# Nanobody variants against a DinB-like domain-containing protein

The target is a DinB-like domain-containing protein from Paenibacillus: MKEIAVRIHDRTYEIASLLEPVNETLLARRPGADKWSVNEILGHLCDSALNNLPRFIVTRYAEQPAVFQPYKQNEWVAVQDYRHTPSKEIIVLWGSLNRQVARVIASVTPEQGDLLCKIGEHEPVTLRWLIEDYEEHMEHHLGQILRLKERLEGEI

The starting nanobody, numbered sequentially along its chain: DVQLVESGGGLVQPGGSLRLSCAASGFTSRTKAMGWFRQAPGKEREFIGAIDLVSGKLYYAISERGRFTISRDNSKNTLYLQMNSLRPEDTAVYYCAAGAKAKYMAENLQDADYWGQGTLVTVSS

The two are predicted to dock like this:
Amino acid sequence: MKEIAVRIHDRTYEIASLLEPVNETLLARRPGADKWSVNEILGHLCDSALNNLPRFIVTRYAEQPAVFQPYKQNEWVAVQDYRHTPSKEIIVLWGSLNRQVARVIASVTPEQGDLLCKIGEHEPVTLRWLIEDYEEHMEHHLGQILRLKERLEGEI
Amino acid sequence: DVQLVESGGGLVQPGGSLRLSCAASGFTSRTKAMGWFRQAPGKEREFIGAIDLVSGKLYYAISERGRFTISRDNSKNTLYLQMNSLRPEDTAVYYCAAGAKAKYMAENLQDADYWGQGTLVTVSS
Repeated sequence: MKEIAVRIHDRTYEIASLLEPVNETLLARRPGADKWSVNEILGHLCDSALNNLPRFIVTRYAEQPAVFQPYKQNEWVAVQDYRHTPSKEIIVLWGSLNRQVARVIASVTPEQGDLLCKIGEHEPVTLRWLIEDYEEHMEHHLGQILRLKERLEGEI
Repeated sequence: DVQLVESGGGLVQPGGSLRLSCAASGFTSRTKAMGWFRQAPGKEREFIGAIDLVSGKLYYAISERGRFTISRDNSKNTLYLQMNSLRPEDTAVYYCAAGAKAKYMAENLQDADYWGQGTLVTVSS
């Protein structure tokens, strides 16, 4: 799992460098009434880290399959109030959380990657699959962030 | 511009069936999934199911397993929702949606980038 960990680690610095110089009003702007701003999408990625980091840890020592619950993503973003949180604070939080996620992922052995976890009512998956899914989901939303940033900059 | 136009809503008796259609146009290269959602009065919008337009893989909400079937007509860019064994609690506005991946639309409303106007389905005697 070390290759995924390196990609996640390096991405934290790359994304910070792209977002830190951007005007905070732009990063807080929703592109539509029911659409998340950059702040909220990045905040959702903080919540993803907060919910998945325990899964990556607990699966390695719990009785198999390790059982977890899904979380209500939109409710989390609302309660966390990322919409009104300074963008710089969200960028720092996301970077710090994901550098720690990368440390935990880097130490997963091939044997541990085959351990089973179960999220809600879904069929069990391997820890390796869950980690790969975590990176895929993160990259999907980072792409969404960068495209939204570019669109909003073009509107100014 | 991506446009989604639902049709086929109406009044139906309990135990009945109804097929909804969603005509789609204006997709970009990133628009690779379509799906159905519904919103009952006083409730939050909820996922029914979605299809990945490239792979054809289907995702259904666990609660709707077995009664609802999603299909498409690739030649017309049309998505269908076949609803069987309808109950009064299925009364809702039904929305067609489009996004980048069906899996992500299933997990989060924010991954539904485009929405239709909705079509009302009423299940009542």

Every structure and binding effect described here is computed rather than measured.

1. Does p.Tyr104Phe make the binder stick better to the target? Prediction: no, modelled binding is worse. In the binder's CDR3 loop, Tyr104 lies against His137 and His140 on a target helix. Phenylalanine keeps the ring but drops the hydroxyl, and the variant cannot be placed reliably, which suggests that the hydroxyl matters. The starting design remains the incumbent.

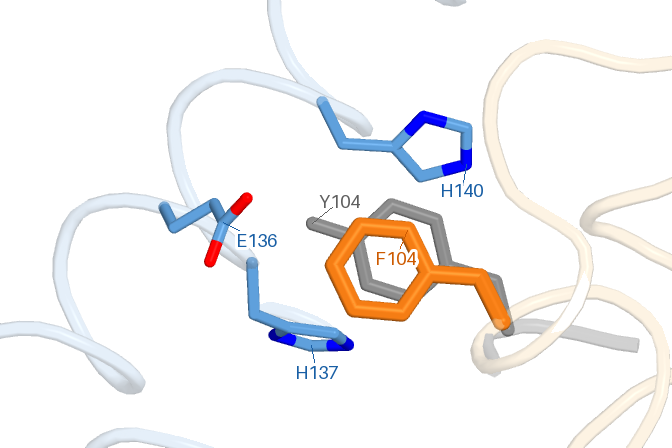
The p.Tyr104Phe swap, with the old side chain gray, the new one orange, and target Glu136, His137 and His140 blue. The close-ups each come from a single predicted structure, whose polar contacts are dashed; the description keeps to bonds found in a majority of the models.

2. Can p.Lys101Ser be regarded as beneficial for engaging the target? Prediction: yes, it is beneficial. This CDR3 position gives up a salt bridge to target Glu136, and serine finds no lasting partner. Elsewhere, binder Asn108 trades packing against target Gln73 for a hydrogen bond to target Asn74, and binder Asp111 gains one to target Gln144. Perhaps the shorter side chain lets the loop settle better. This variant becomes the incumbent.

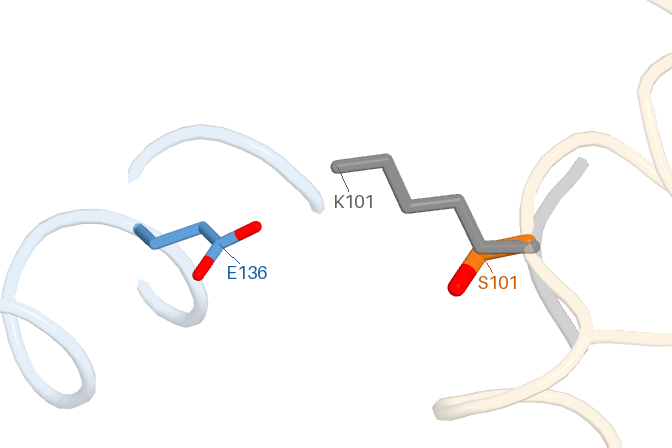
The p.Lys101Ser swap beside target Glu136.

3. Is p.Lys103Ser+p.Tyr104Gly expected to increase affinity? Prediction: no, a large decrease is expected. CDR3 loses both the lysine that pairs with target Asp133 and the ring that rests on target His137 and His140, and no dependable binding arrangement emerges. Either loss could be responsible.

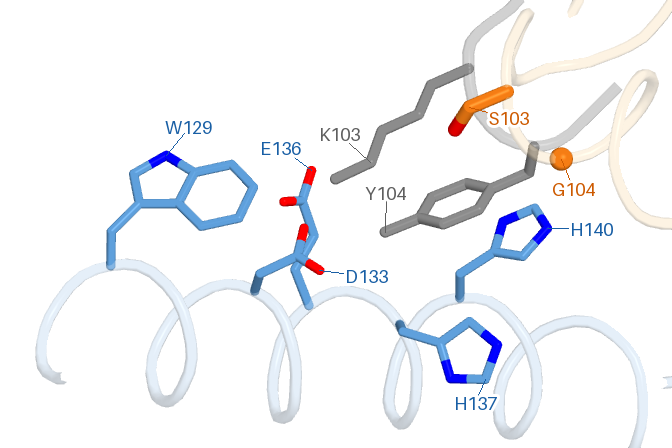
The p.Lys103Ser+p.Tyr104Gly variant laid onto the incumbent's pose, with target Asp133, Glu136, His137 and His140.

4. Could p.Lys57Asn cost the binder some of its grip? Prediction: no, the modelled grip stays about as before. Neither residue at this CDR2 position keeps in touch with the target, which probably explains the indifference. The swap is not carried forward.

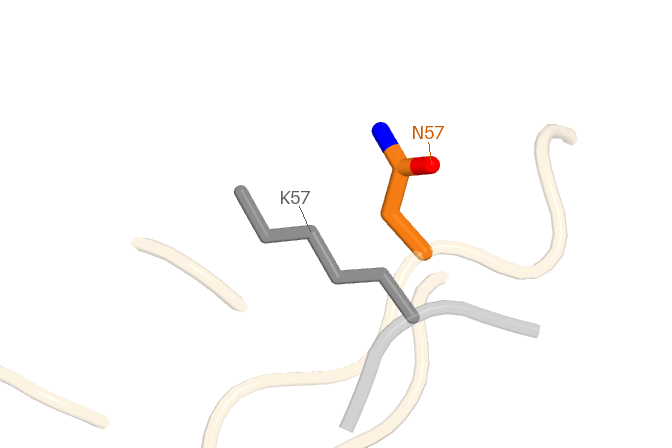
The p.Lys57Asn swap, with no target residue close enough to draw.

5. What is your view: does p.Tyr104Ala+p.Asp111Pro help the binder stick? Prediction: no, computed binding is far worse, and the binder's placement is uncertain. Alanine removes the ring facing the target histidines, while proline cannot reproduce binder Asp111's hydrogen bonds to target His140 and Gln144. Proline may also distort CDR3, but this step cannot separate the effects.

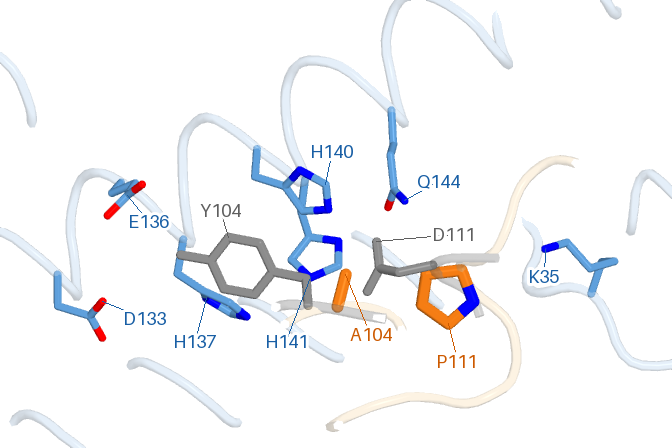
The p.Tyr104Ala+p.Asp111Pro variant laid onto the incumbent's pose, with target His137, His140 and Gln144.

6. Does p.Tyr104Leu count as beneficial? Prediction: no, it is strongly detrimental, leaving no convincing fit. Leucine is hydrophobic but lacks tyrosine's flat ring and hydroxyl. Together with the phenylalanine result, this suggests that hydrophobicity alone does not satisfy the surface around target His137 and His140.

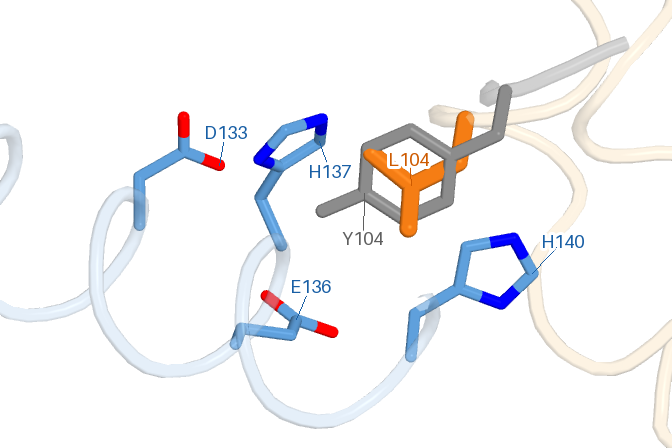
The p.Tyr104Leu swap near target Asp133, Glu136, His137 and His140.

7. Should we expect p.Gln110Tyr to raise affinity? Prediction: no, we should expect a steep fall. In CDR3, Gln110 hydrogen-bonds to the backbone of target loop residues Asp34 and Trp36, and leans against that tryptophan. The tyrosine variant has no trustworthy placement, plausibly because a bulky ring cannot stand in for a slender amide.

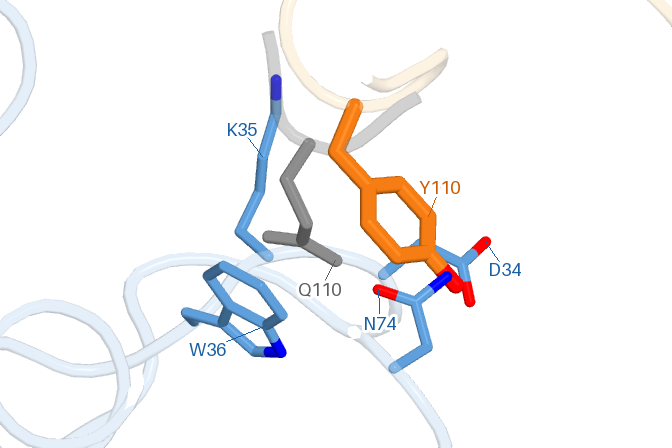
The p.Gln110Tyr swap near target Asp34, Lys35, Trp36 and Asn74.

8. Could p.Tyr104Arg+p.Asp111Arg weaken the binder's grip? Prediction: yes, the modelled grip loosens greatly. Long, positive side chains replace the ring against target His137 and His140 and the acid bonded to target His140 and Gln144. Crowding or charge may be at fault, but the complex is too uncertain to tell.

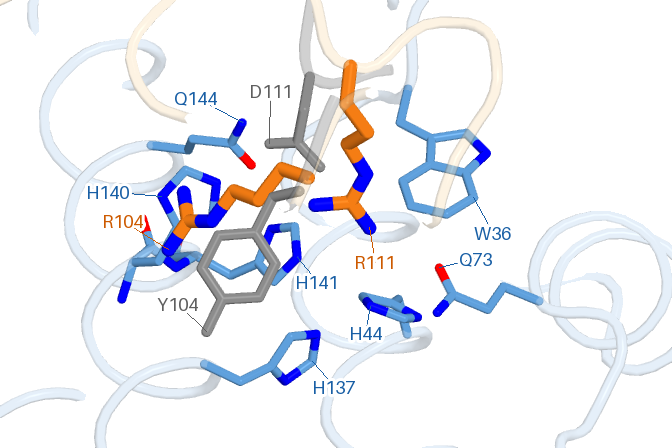
The p.Tyr104Arg+p.Asp111Arg variant laid onto the incumbent's pose, with target His137, His140, His141 and Gln144.

9. Does the binder stick better with p.Lys103Trp? Prediction: no, computed binding is much worse, with no reliable placement. Tryptophan is large and uncharged, so it cannot keep lysine's salt bridge to Asp133 on the target helix. Lost charge and added bulk may both contribute.

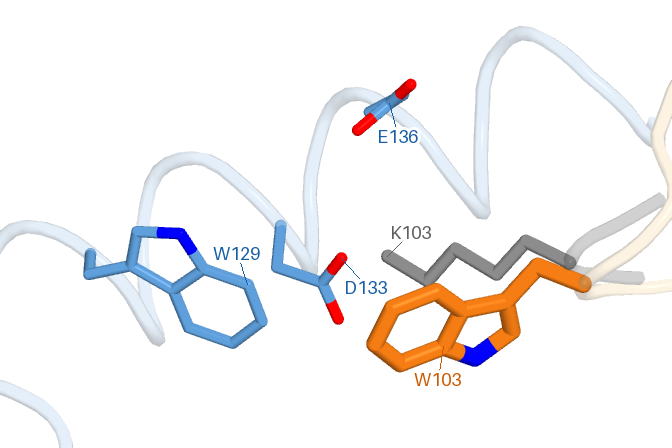
The p.Lys103Trp variant laid onto the incumbent's pose, with target Trp129, Asp133 and Glu136.

10. Can we regard p.Asn108Ile+p.Asp111Lys as helpful for engagement? Prediction: no, it is highly detrimental. Isoleucine has no polar group to replace binder Asn108's hydrogen bonds to target Gln73 and Asn74, and lysine reverses the charge facing target His140 and Gln144. The variant finds no clear seat, and neither CDR3 swap can be blamed alone.

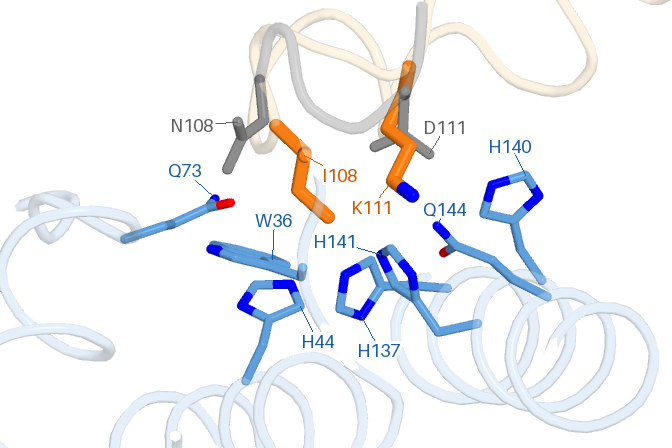
The p.Asn108Ile+p.Asp111Lys swaps near target Trp36, Gln73, His140 and Gln144.

11. Is p.Lys103Arg expected to increase affinity? Prediction: no, a large decrease is expected. Arginine retains the positive charge that pairs with target Asp133, yet the binder's position becomes doubtful. Charge alone therefore seems insufficient, and lysine's compact tip may fit better than a broad guanidinium group.

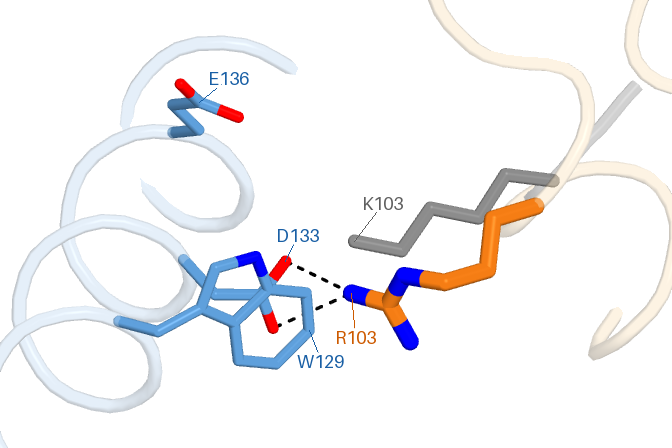
The p.Lys103Arg swap near target Trp129, Asp133 and Glu136.

12. Might p.Arg30Ser+p.Thr31Ile cost some grip? Prediction: no, the computed grip is roughly unchanged. In CDR1, Arg30 sits near the similarly charged target Arg147, whereas serine rests against it; position 31 has no steady partner either way. Binder Gln110 shifts a backbone hydrogen bond from target Lys35 to target Gln144, which loses its bond to binder Asp111. Gains and losses may cancel, and the incumbent stays.

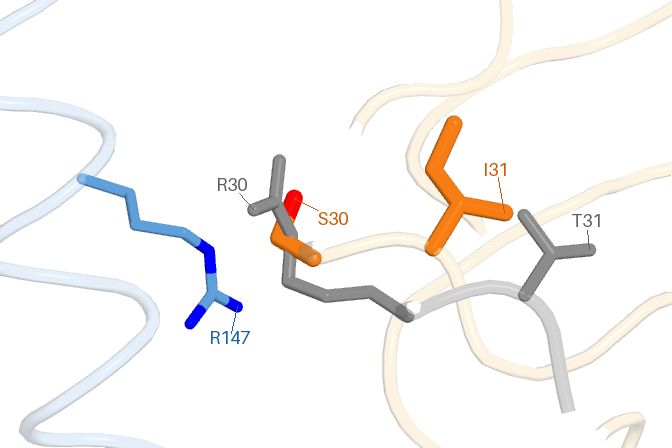
The p.Arg30Ser+p.Thr31Ile swaps beside target Arg147.

13. Would you say p.Arg30Gln+p.Asn108Gln makes the binder stick better? Prediction: no, modelled binding is worse. Binder Gln30 removes the like charge but only grazes target Arg147. Binder Gln108 lies against target Trp36 instead of hydrogen-bonding to Gln73 and Asn74, while target Gln144 exchanges binder Asp111 for the Gln110 backbone. The longer amide at 108 may overshoot its partners, although that swap is not isolated.

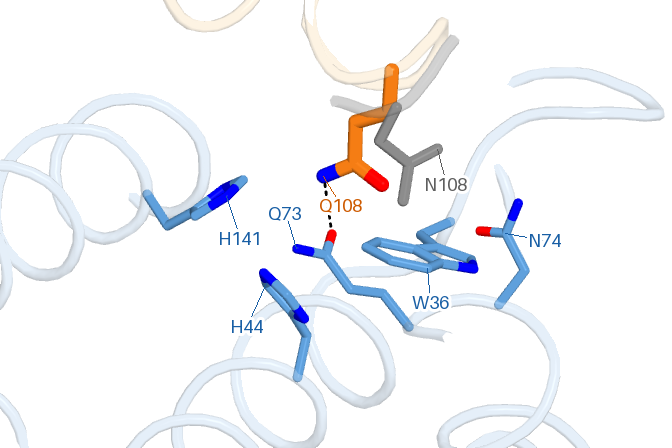
The p.Asn108Gln swap near target Trp36, Gln73 and Asn74.

14. Can p.Arg30Gln+p.Asp111Ser be regarded as beneficial? Prediction: yes, it is strongly beneficial. Neutral Gln30 on the binder now nestles against target Arg147, which also gains a salt bridge to binder Asp113. Binder Ser111 keeps the hydrogen bond and packing with target His140 but releases target Gln144, which the binder's Gln110 backbone takes up in place of target Lys35. Binder Tyr104 adds contact with target Glu136. Relieved repulsion and a smaller residue at 111 may cooperate, so neither swap earns sole credit. Both enter the new incumbent.

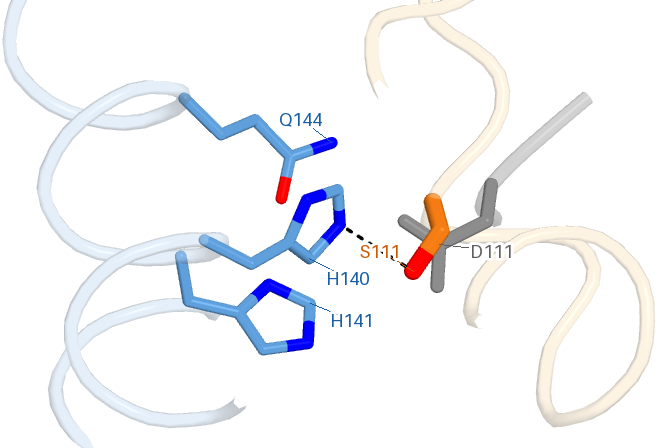
The p.Asp111Ser swap near target His140, His141 and Gln144.

15. Should p.Gln110Phe raise affinity? Prediction: no, a large drop is expected. The ring touches target Asp34, Lys35, Trp36 and Asn74, but forfeits glutamine's hydrogen bonds to the loop backbone. Binder Asn108 and Ala112 lose bonds to target Asn74 and Lys35, respectively. Binder Tyr104 gains one to the backbone of target Asp133, but binder Glu107 brings a like charge near that acid. Extra packing apparently cannot replace the polar network.

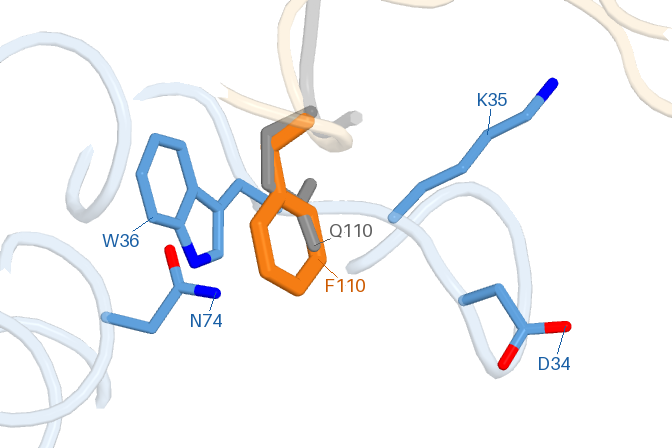
The p.Gln110Phe swap near target Asp34, Lys35, Trp36 and Asn74.

16. Could p.Ala100Arg+p.Lys103Arg cost the binder grip? Prediction: yes, the modelled grip loosens sharply. In CDR3, Ala100 only brushes target His140 and Arg147, whereas arginine presses a like charge against Arg147, which loses its contact with binder Gln30. Binder Arg103 keeps the salt bridges to target Asp133 and Glu136. Repulsion is a plausible cause, but arginine at 103 also fares badly alone in step 11.

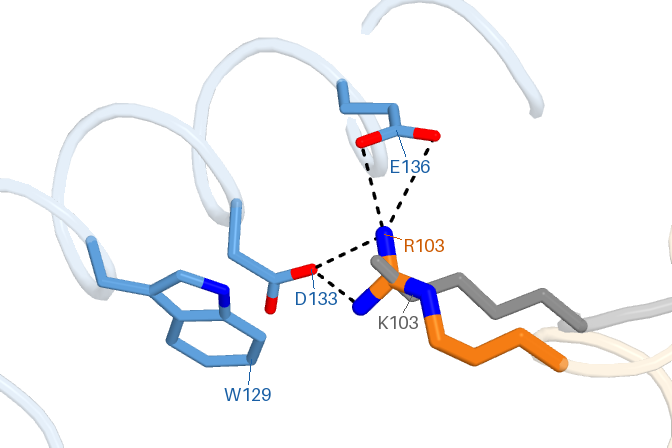
The p.Lys103Arg swap with target Trp129, Asp133 and Glu136.

17. Does p.Lys103Tyr make the binder stick better? Prediction: no, computed binding is worse. Salt bridges to target Asp133 and Glu136 give way to glancing contact with target Trp129 and Asp133. A neutral ring seems a poor match for this acidic patch.

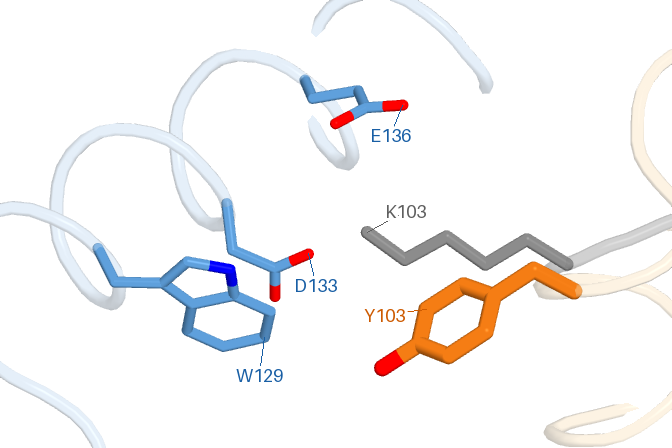
The p.Lys103Tyr swap near target Trp129, Asp133 and Glu136.

18. Is p.Asn108His beneficial for engagement? Prediction: no, it is strongly detrimental. Histidine keeps a hydrogen bond to target Gln73 and settles against it and target Trp36, but loses the bond to target Asn74. That loss may matter, though the contacts do not fully explain so large a decline.

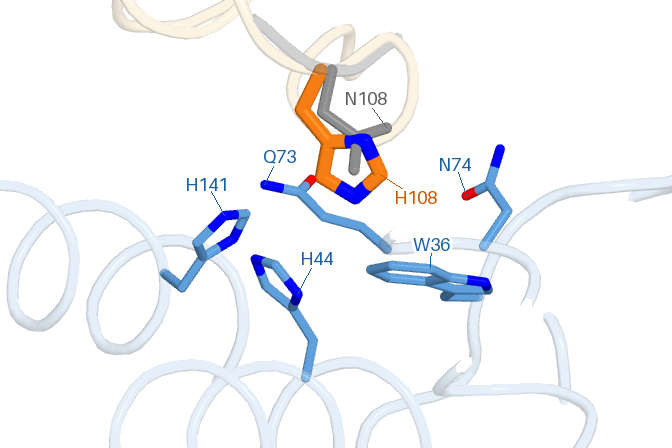
The p.Asn108His swap near target Trp36, Gln73 and Asn74.

The best-ranked design is the incumbent from step 14, carrying p.Arg30Gln+p.Lys101Ser+p.Asp111Ser: DVQLVESGGGLVQPGGSLRLSCAASGFTSQTKAMGWFRQAPGKEREFIGAIDLVSGKLYYAISERGRFTISRDNSKNTLYLQMNSLRPEDTAVYYCAAGASAKYMAENLQSADYWGQGTLVTVSS

It is predicted to bind far better than the start, with moderate confidence in its modelled interface.

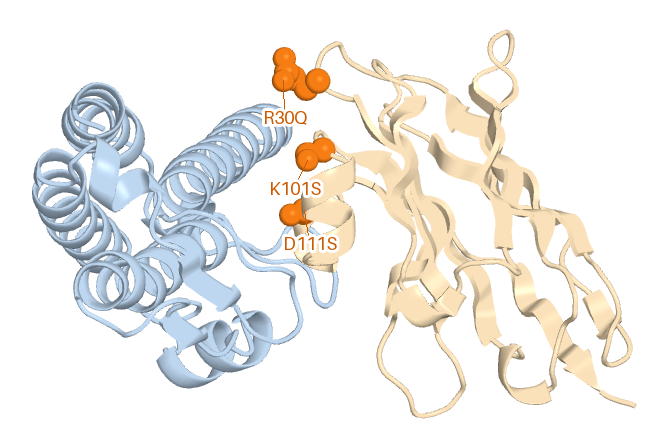
The whole final complex, with the target pale blue, the binder pale orange, and side chains that differ from the start as orange spheres.

What, then, does this target want from a binder? The predictions favor an interface carried by CDR3. Facing the target's helices, they favor lysine at 103 for Asp133 and Glu136, asparagine at 108 for Gln73 and Asn74, and tyrosine at 104, which in the best design lies against Glu136, His137 and His140 and hydrogen-bonds to Asp133 and the His137 backbone. At the target's Asp34–Trp36 loop, they favor glutamine at 110, supported by binder Ala112 and framework Trp115 at target Lys35.

Around this core, the predictions favor serine at 101 and, as a pair, serine at 111 with neutral glutamine at 30, leaving target Arg147 paired with binder Asp113. They argue against aromatic residues at 103 or 110, larger residues at 108 and, less certainly, positive charge near target Arg147. Even conservative swaps, such as arginine at 103 or phenylalanine at 104, carry a predicted cost.